# Redesigning a nanobody against a sea anemone DNA-binding protein

The target is the mitochondrial single-stranded DNA-binding protein of Nematostella vectensis. The nanobody's site lies mostly on its β-strands and adjoining loops.

Target sequence: MGCLLIPLMETLGYCCYLARESNLGVVTKEDRLEDVSRKSFETGLNSVQLIGYTGADPQSFGTDSHSGTRLSLATTSYYRTKDDKLHSKTSWHNISIFKPSLQEKVNLHVRRGSRLFVQGSLDYTSYVDQDGQKKYSTSIIPNDIIILNSRPSPEEEEDF

Starting nanobody: QVQLVESGGGLVQPGGSLRLSCAASGIDIRYDPVGWYRQAPGKQRELVARSAFGASPVYADSVKGRFTISRDNDKSTVYLQMNSLKPEDTAVYYCNIHSVDPDSLEPKESWGQGTQVTVSS

In silico complex, binder last:
């Protein structure tokens, strides 16, 4: 058992290394991406999938040489506590988009109220604000965004 | 600045109906999650109904089938139609809206001041 694991660990380690090494096919040529998808067994998995609605139109940020587009995506979930009371939680997810083609797609087609599927990874940063306090920021860096439905026009929404 | 003003509360006999309104100014609520909460004296505030865009509304079990949340996007107003009212429905009712600032993208949760509903004979 342990010996089988050792050869299999070498083989699995070889497969993990091969998977890791061959993940260079992800081109990820951008750089921060060092074949992350092929390395997920050894370096962990960082993958997020969300379906939600945007809370505002896309916002540009950054400089000409390092530009991005931000979105805020809402998801709402419900749960009951032991006393059988209903609770809801709305979460606003920060989406930071750096791929140029994806920025173009979003800026042309996404607006407040768009329904999106977002696949990407979590990114955590910290910084010190102007008051000297350390703050934490979480963002999702998408690999792909799929626009699921056109936003209905006001005249197509039903009155209640 | 977003402001929420509830109205439509009052005193009603058991079995009666009321329609609560929550007028939202300073915000277009079309795509925002909206909801109604209530708080009876001495009790914790509880969710009554929630409507998130693109999904069916969700209701507390105690009001399901009797209450209906809706909205009129042209008037930026959220409604709670309350039918078959019971003494247990007596509470202050608050409306609640979740949004983001269109410039900073900071989340914002807005609450009204509440409107009293009293169900007694």
């Amino acid at each position: 058992m342990g010996c089988l694991l050792i050869p299999l660990m070498e083989t699995l380690g070889y497969c993990c290394y091969l998977a890791r090494e061959s993940n260079l096919g992800v081109v990820t040529k951008e750089d921060r991406l060092e074949d992350v998808s092929r390395k997920s067994f050894e370096t962990g998995l960082n993958s997020v999938q969300l379906i939600g609605y945007t809370g505002a139109d896309p916002q540009s940020f950054g400089t000409d040489s390092h530009s991005g587009t931000r979105l805020s995506l809402a998801t709402t979930s419900y749960y009951r506590t032991k006393d059988d009371k209903l609770h809801s939680k709305t979460s606003w997810h920060n989406i930071s988009i750096f791929k140029p083609s994806l920025q173009e797609k979003v800026n042309l087609h996404v607006r407040r109220g768009s329904r999106l599927f977002v696949q990407g990874s979590l990114d955590y940063t910290s910084y010190v604000d102007q008051d000297g306090q350390k703050k934490y920021s979480t963002s999702i860096i998408p690999n792909d965004i799929i626009i699921l439905n056109s936003r209905p026009s006001p005249e197509e929404e039903e009155d209640f | 600045q977003v402001q929420l003003v509830e109205s439509g509360g009052g005193l009603v006999q058991p079995g009666g109906s009321l329609r609560l309104s929550c007028a939202a100014s300073g915000i277009d609520i079309r795509y925002d999650p909206v909801g109604w909460y209530r708080q009876a004296p001495g009790k914790q505030r509880e969710l009554v109904a929630r409507s998130a865009f693109g999904a069916s509304p969700v209701y507390a079990d105690s009001v399901k089938g009797r209450f209906t949340i809706s909205r009129d996007n042209d008037k930026s107003t959220v409604y709670l139609q309350m039918n078959s009212l019971k003494p247990e429905d007596t509470a202050v009712y608050y409306c609640n809206i979740h949004s983001v600032d269109p410039d900073s993208l900071e989340p914002k949760e807005s609450w009204g001041q509440g409107t009293q509903v009293t169900v007694s004979s």

All structures and binding changes here come from computation, not measurement. Numbering runs sequentially along each chain, following no antibody scheme.

Of the nanobody's three binding loops, CDR1 starts beside target Arg112, CDR2 reaches target Tyr53, Thr76 and Tyr78, and CDR3 covers target Trp92.

## Round 1: p.Ser99Thr + p.Val100Pro

In CDR3, Ser99 grazes target Trp92, while Val100 rests against target Gly55 and Trp92. The variant is predicted to bind much more weakly, with no reliable pose. Proline may distort the loop, though either swap could be responsible.

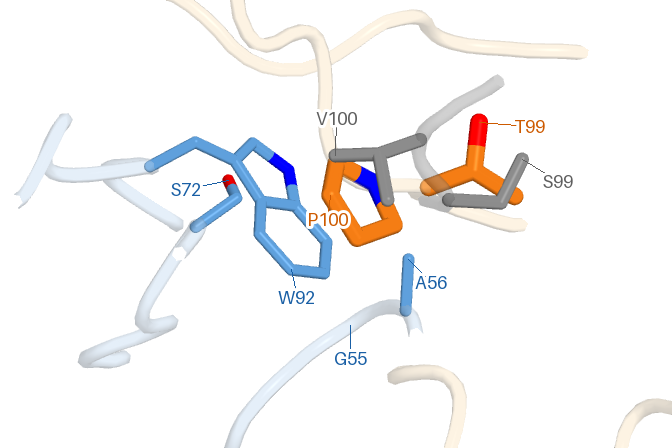
The p.Ser99Thr + p.Val100Pro variant overlaid on the earlier pose, with old side chains gray, new ones orange, and target Gly55, Ala56, Ser72 and Trp92 blue. Each close-up shows one of several predicted models, with close polar atoms joined by dashes; the description keeps to bonds found in a majority of the models.

## Round 2: p.Leu105Gly

CDR3's Leu105 nestles among target Gln59, Arg70, Leu71 and Ser72. With glycine, predicted binding is much weaker and the nanobody's placement uncertain. Removing the side chain probably empties that patch and loosens the loop.

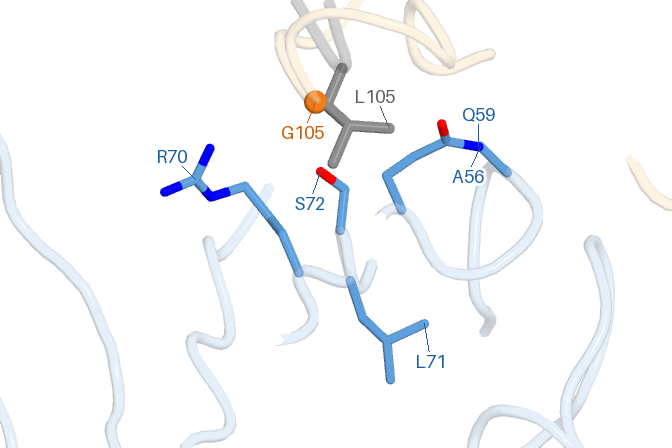
The p.Leu105Gly swap beside target Gln59, Arg70, Leu71 and Ser72.

## Round 3: p.Arg30Leu + p.Val100Ile

CDR1's Arg30 touches target Pro154 and forms a salt bridge with target Glu157; nanobody Val100 meets target Gly55 and Trp92. This design is predicted to bind far more weakly and has no dependable pose. Lost charge, added bulk or both may be responsible.

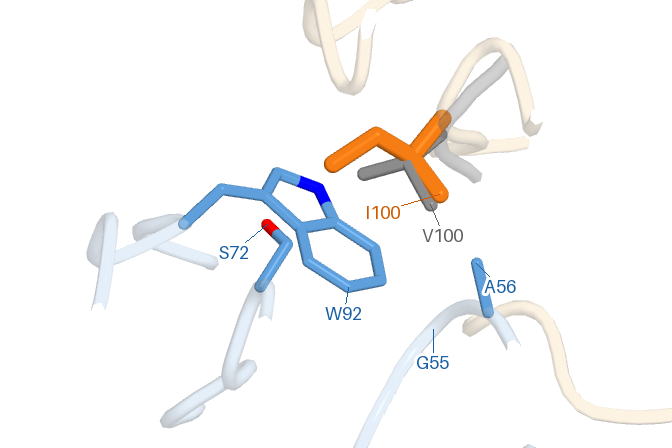
The p.Val100Ile swap near target Gly55, Ser72 and Trp92.

## Round 4: p.Asp32Met + p.Ser104Met

Asp32 in CDR1 pairs with target Arg112, and Ser104 in CDR3 brushes target Arg70. Predicted binding weakens sharply. No clear pose emerges, but methionine cannot form aspartate's salt bridge, a plausible contributor.

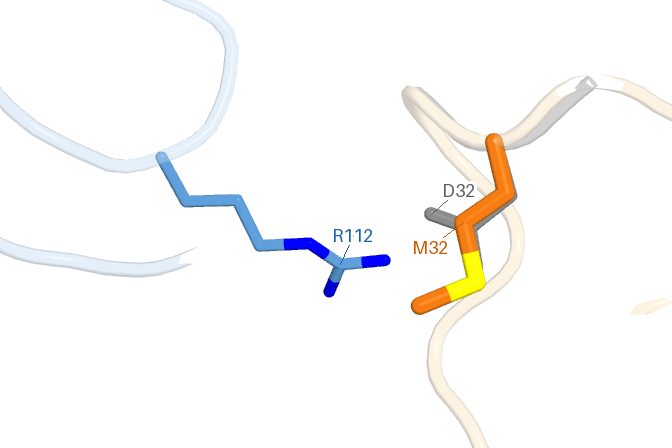
The p.Asp32Met swap overlaid on the earlier pose, with target Arg112.

## Round 5: p.Val100Ile + p.Ser104Thr

Nanobody Val100 sits on target Gly55 and Trp92, while nanobody Ser104 just reaches target Arg70. The pair is predicted to bind more weakly. Ile100 keeps valine's contacts and adds target Ser72, which nanobody Leu105 loses, suggesting crowding. Thr104 grazes target Gln59, and nanobody Arg30 stops packing against target Glu157.

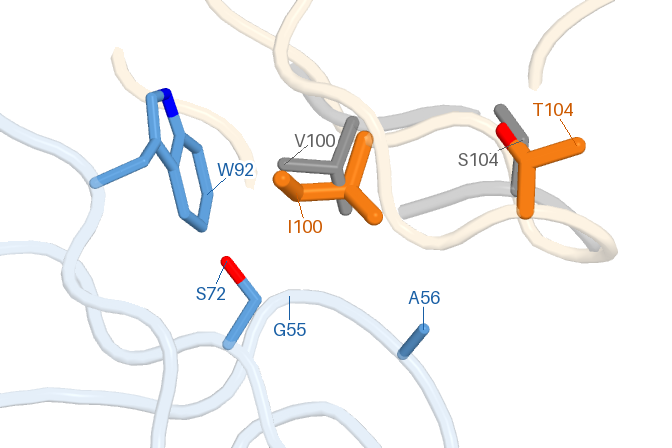
The p.Val100Ile + p.Ser104Thr swaps with target Gly55, Ser72 and Trp92.

## Round 6: p.Asp28Glu

CDR1's Asp28 holds target Arg112 through a salt bridge and a backbone hydrogen bond. Predicted binding is essentially unchanged, and the swap is not kept. Glutamate preserves both interactions, so charge seems to matter more than exact length.

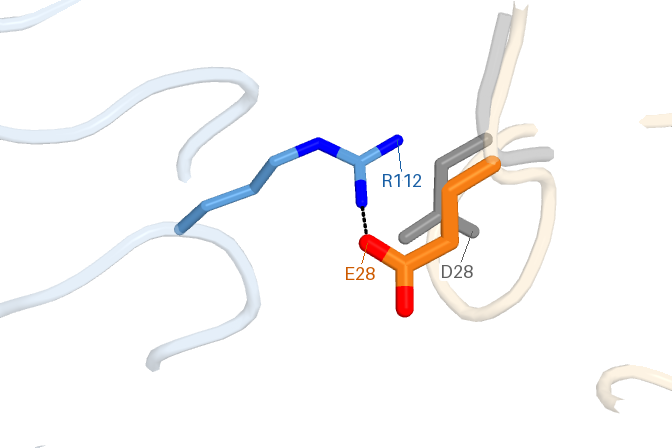
The p.Asp28Glu swap beside target Arg112.

## Round 7: p.Tyr31Arg

Tyr31 in CDR1 lies against target Arg112 and Gly113. The arginine variant is predicted to bind much more weakly and cannot be placed reliably. It probably suffers from trading a flat ring for a positive charge beside another arginine.

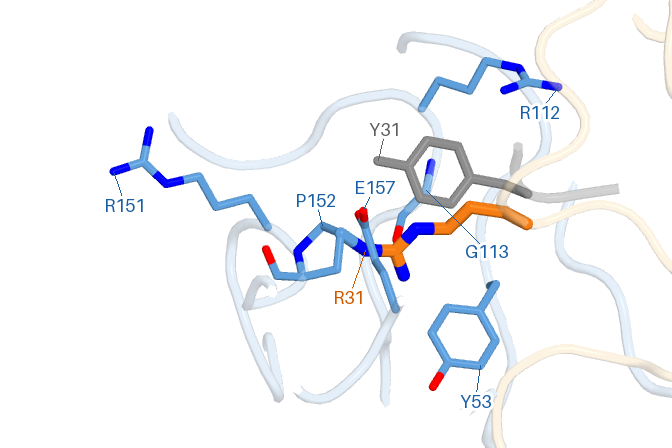
The p.Tyr31Arg swap among target Tyr53, Arg112, Gly113 and Arg151.

## Round 8: p.His98Ile

CDR3's His98 leans on target Thr90. With isoleucine, the nanobody is predicted to bind more weakly. Its pose is uncertain, but a branched, nonpolar side chain may suit the threonine's polar surroundings poorly.

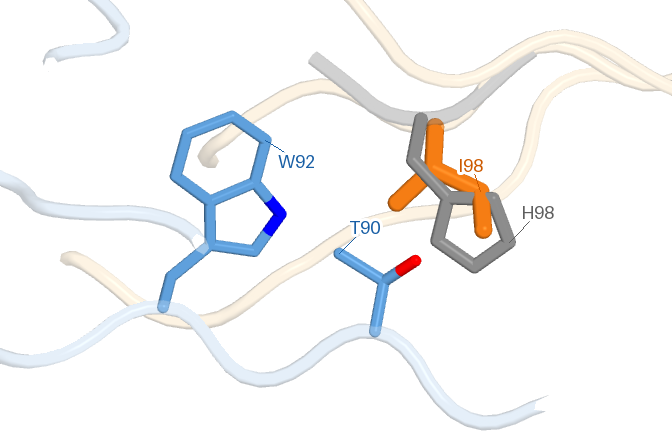
The p.His98Ile swap overlaid on the earlier pose, with target Thr90 and Trp92.

## Round 9: p.Arg30Gln + p.Ser99Glu

Nanobody Arg30 contacts target Pro154 and Glu157, and nanobody Ser99 skims target Trp92. Much weaker binding is predicted, without a trustworthy pose. Glutamine removes a positive charge and glutamate adds bulk and negative charge; their effects cannot be separated.

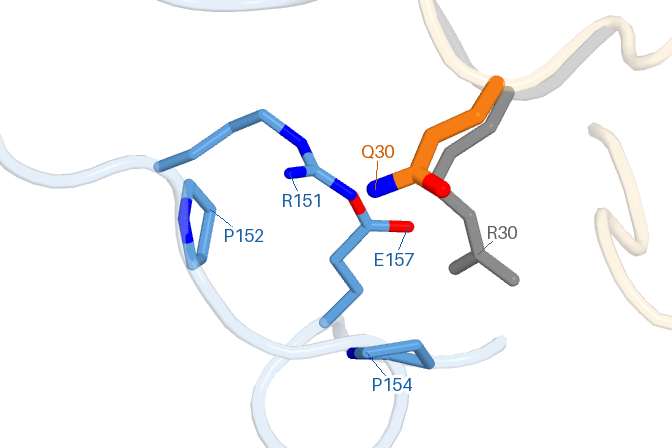
The p.Arg30Gln swap overlaid on the earlier pose, with target Pro154 and Glu157.

## Round 10: p.Ser99Leu

Nanobody Ser99, only lightly touching target Trp92, now changes alone. The variant is predicted to bind far more weakly, and its placement is unresolved. So slight a contact hardly explains this; the loop may lack room for a larger residue.

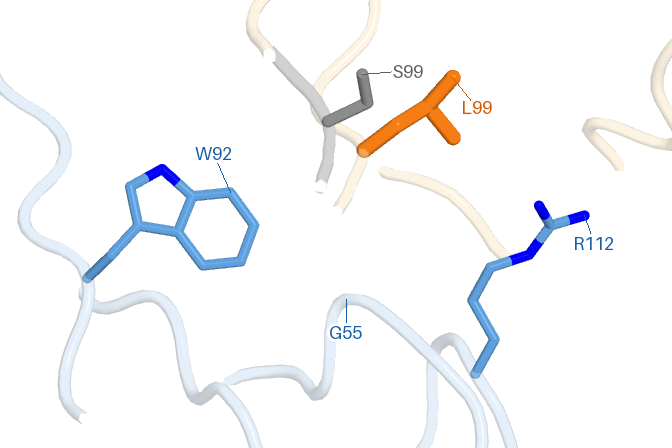
The p.Ser99Leu swap with target Gly55, Trp92 and Arg112.

## Round 11: p.Ser99Tyr + p.Val100Thr

Both CDR3 residues border target Trp92, with Val100 also against target Gly55. Predicted binding is much weaker, leaving no credible pose. Tyrosine may crowd the loop, while threonine puts a hydroxyl where valine offers a nonpolar methyl.

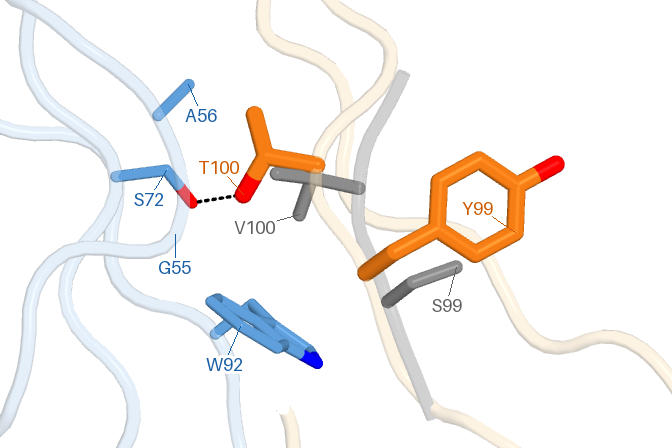
The p.Ser99Tyr + p.Val100Thr swaps near target Gly55 and Trp92.

## Round 12: p.Val58Phe + p.Val100Leu

CDR2's Val58 fits against target Tyr78 and Leu86, as CDR3's Val100 does against target Gly55 and Trp92. Enlarging both is predicted to weaken binding greatly. The pose is unreliable, but either spot may be overfilled.

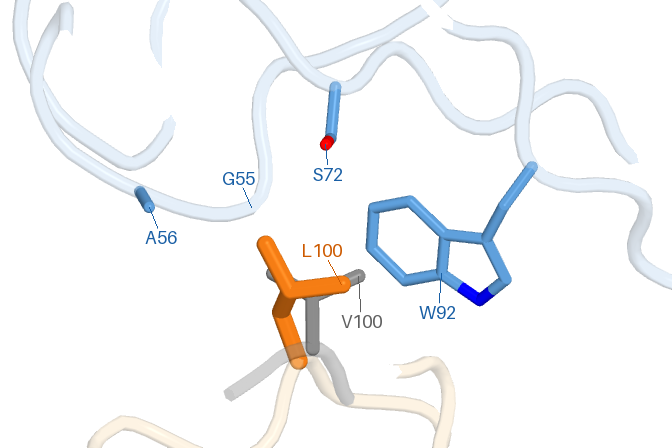
The p.Val100Leu swap beside target Gly55, Ser72 and Trp92.

## Round 13: p.Asp28Tyr

Nanobody Asp28 offers its charge and a backbone hydrogen bond to target Arg112. With tyrosine, the design is predicted to bind much more weakly and has no settled pose. Since glutamate is tolerated, lost charge is a likely cause, though ring size could contribute.

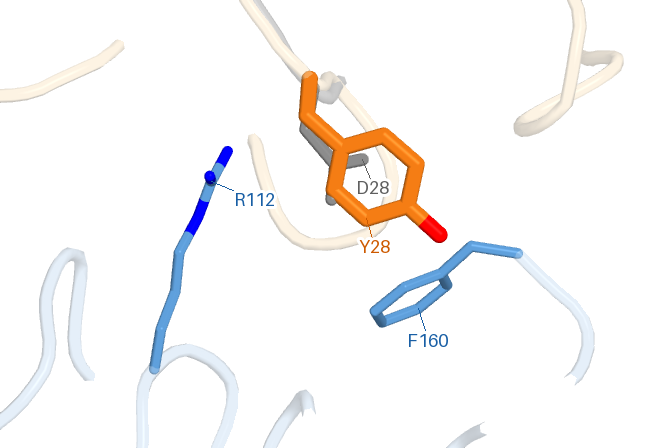
The p.Asp28Tyr swap with target Arg112 and Phe160.

## Round 14: p.Pro33Asn

CDR1's Pro33 makes only glancing contact with target Thr76, Thr90 and Trp92. The variant is predicted to bind more tightly and replaces the starting nanobody as the best design so far.

Asn33 hydrogen-bonds to both threonines, which proline's ring cannot do, and this probably drives the gain. Nanobody Phe53 also reaches target Gly113, while framework Leu47 leaves target Ser88. Nanobody Arg30 loses its packing and salt bridge with target Glu157, so that pairing appears dispensable here.

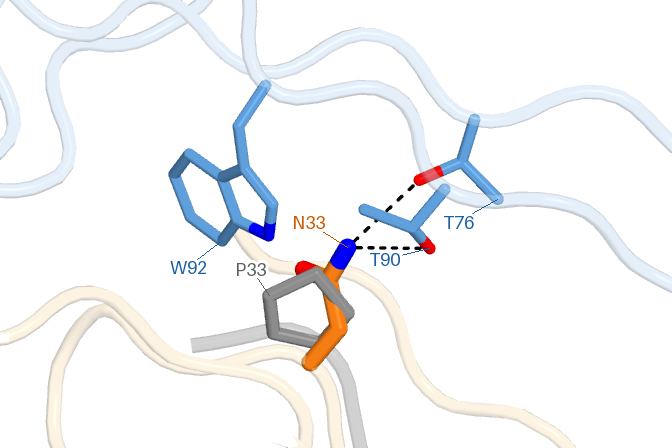
The p.Pro33Asn swap beside target Thr76, Thr90 and Trp92.

## Round 15: p.Gly54Ile + p.Val58Leu

In CDR2, Gly54 brushes target Tyr53, and Val58 rests on target Tyr78 and Leu86. Compared with the Asn33 design, this one is predicted to bind far more weakly, with no convincing pose. The loop may need glycine's flexibility, or leucine may fit poorly.

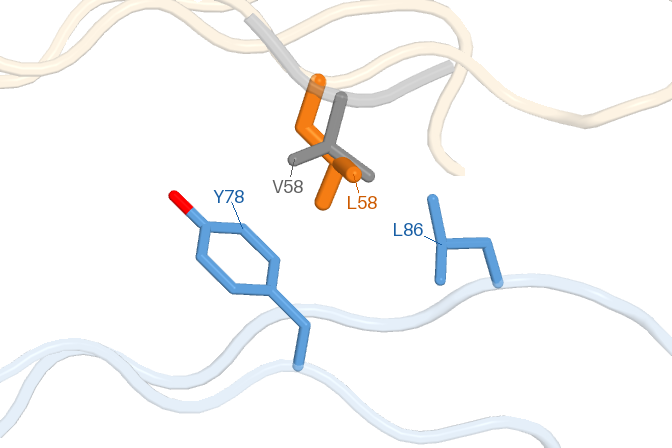
The p.Val58Leu swap with target Tyr78 and Leu86.

## Round 16: p.Ala55Leu + p.His98Asp

CDR2's Ala55 has no consistent target contact, while CDR3's His98 touches target Thr90. Tighter binding is predicted, and both swaps join Asn33 in the best design so far.

Leu55 settles against target Thr76, and Asp98 touches and hydrogen-bonds to target Trp92. Nanobody Tyr31 gains packing and a hydrogen bond with target Arg151, and framework Leu47 regains target Ser88, although nanobody Asn33 loses its bond to target Thr76. Leucine adds nonpolar surface, and aspartate, unlike isoleucine, can accept a hydrogen bond from tryptophan's ring NH. Either could explain the gain.

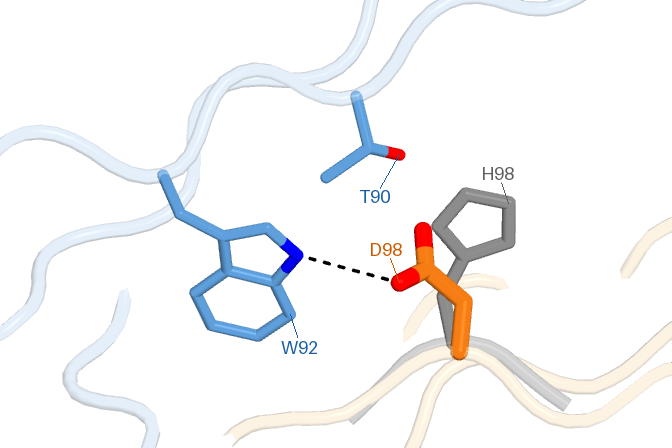
The p.His98Asp swap beside target Thr90 and Trp92.

## Round 17: p.Arg50Gly + p.Ser99Gly

CDR2's Arg50 lies on target Tyr78 and hydrogen-bonds to target Ser88; CDR3's Ser99 grazes target Trp92. The double glycine variant is predicted to bind more tightly, and both swaps are kept.

Gly50 only skims target Tyr78, as Gly99 does target Trp92. However, that tyrosine gains packing from nanobody Leu47 and a backbone hydrogen bond with nanobody Ser51. Nanobody Asn33 recovers its bond to target Thr76, while nanobody Asp98 keeps only its hydrogen bond to target Trp92. Less bulk may let the surfaces approach more closely, though neither swap is tested alone.

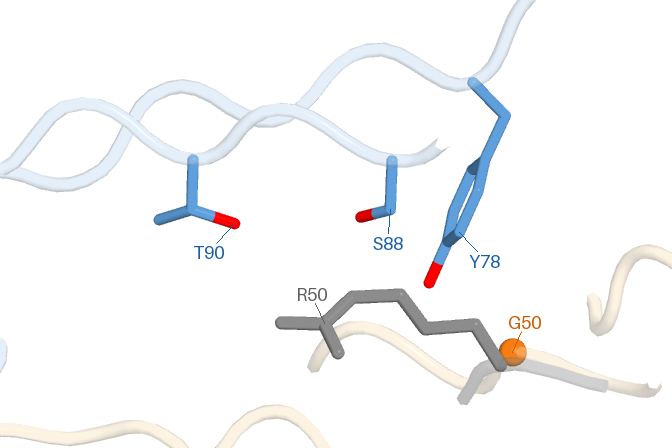
The p.Arg50Gly swap with target Tyr78, Ser88 and Thr90.

## What this target wants

The overall best design carries p.Pro33Asn + p.Arg50Gly + p.Ala55Leu + p.His98Asp + p.Ser99Gly and is predicted to bind much more tightly than the start, with a confidently modelled interface.

Final nanobody: QVQLVESGGGLVQPGGSLRLSCAASGIDIRYDNVGWYRQAPGKQRELVAGSAFGLSPVYADSVKGRFTISRDNDKSTVYLQMNSLKPEDTAVYYCNIDGVDPDSLEPKESWGQGTQVTVSS

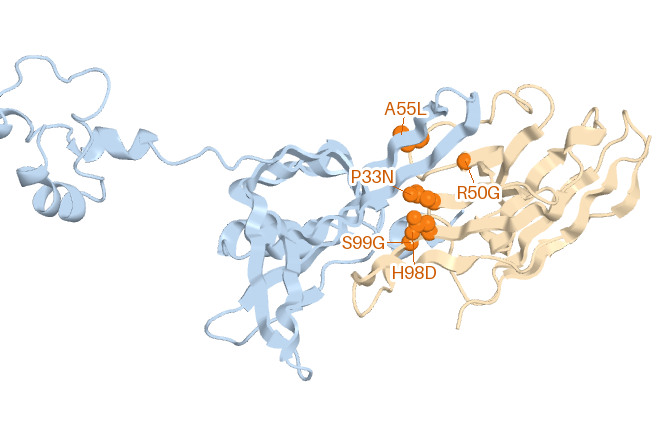
The whole final complex, with the target pale blue, the nanobody pale orange and changed side chains as orange spheres.

Around target Arg112, the predictions favor acidic side chains at nanobody positions 28 and 32, with tyrosine at 31. They favor hydrogen-bonding partners for the target's strands: nanobody Asn33 for Thr76 and Thr90, and nanobody Asp98 for Trp92. Nonpolar packing comes largely from the nanobody's Leu47, Phe53, Leu55, Val58, Val100 and Leu105, with glycines at 50 and 99 apparently leaving room. Among the retained swaps, only Asn33 is supported on its own.

The predictions disfavor enlarging nanobody position 99, stripping away its Leu105 side chain, and removing negative or adding positive charge near target Arg112. Replacing nanobody Val58 or Val100 also looks risky, although that evidence comes entirely from paired swaps.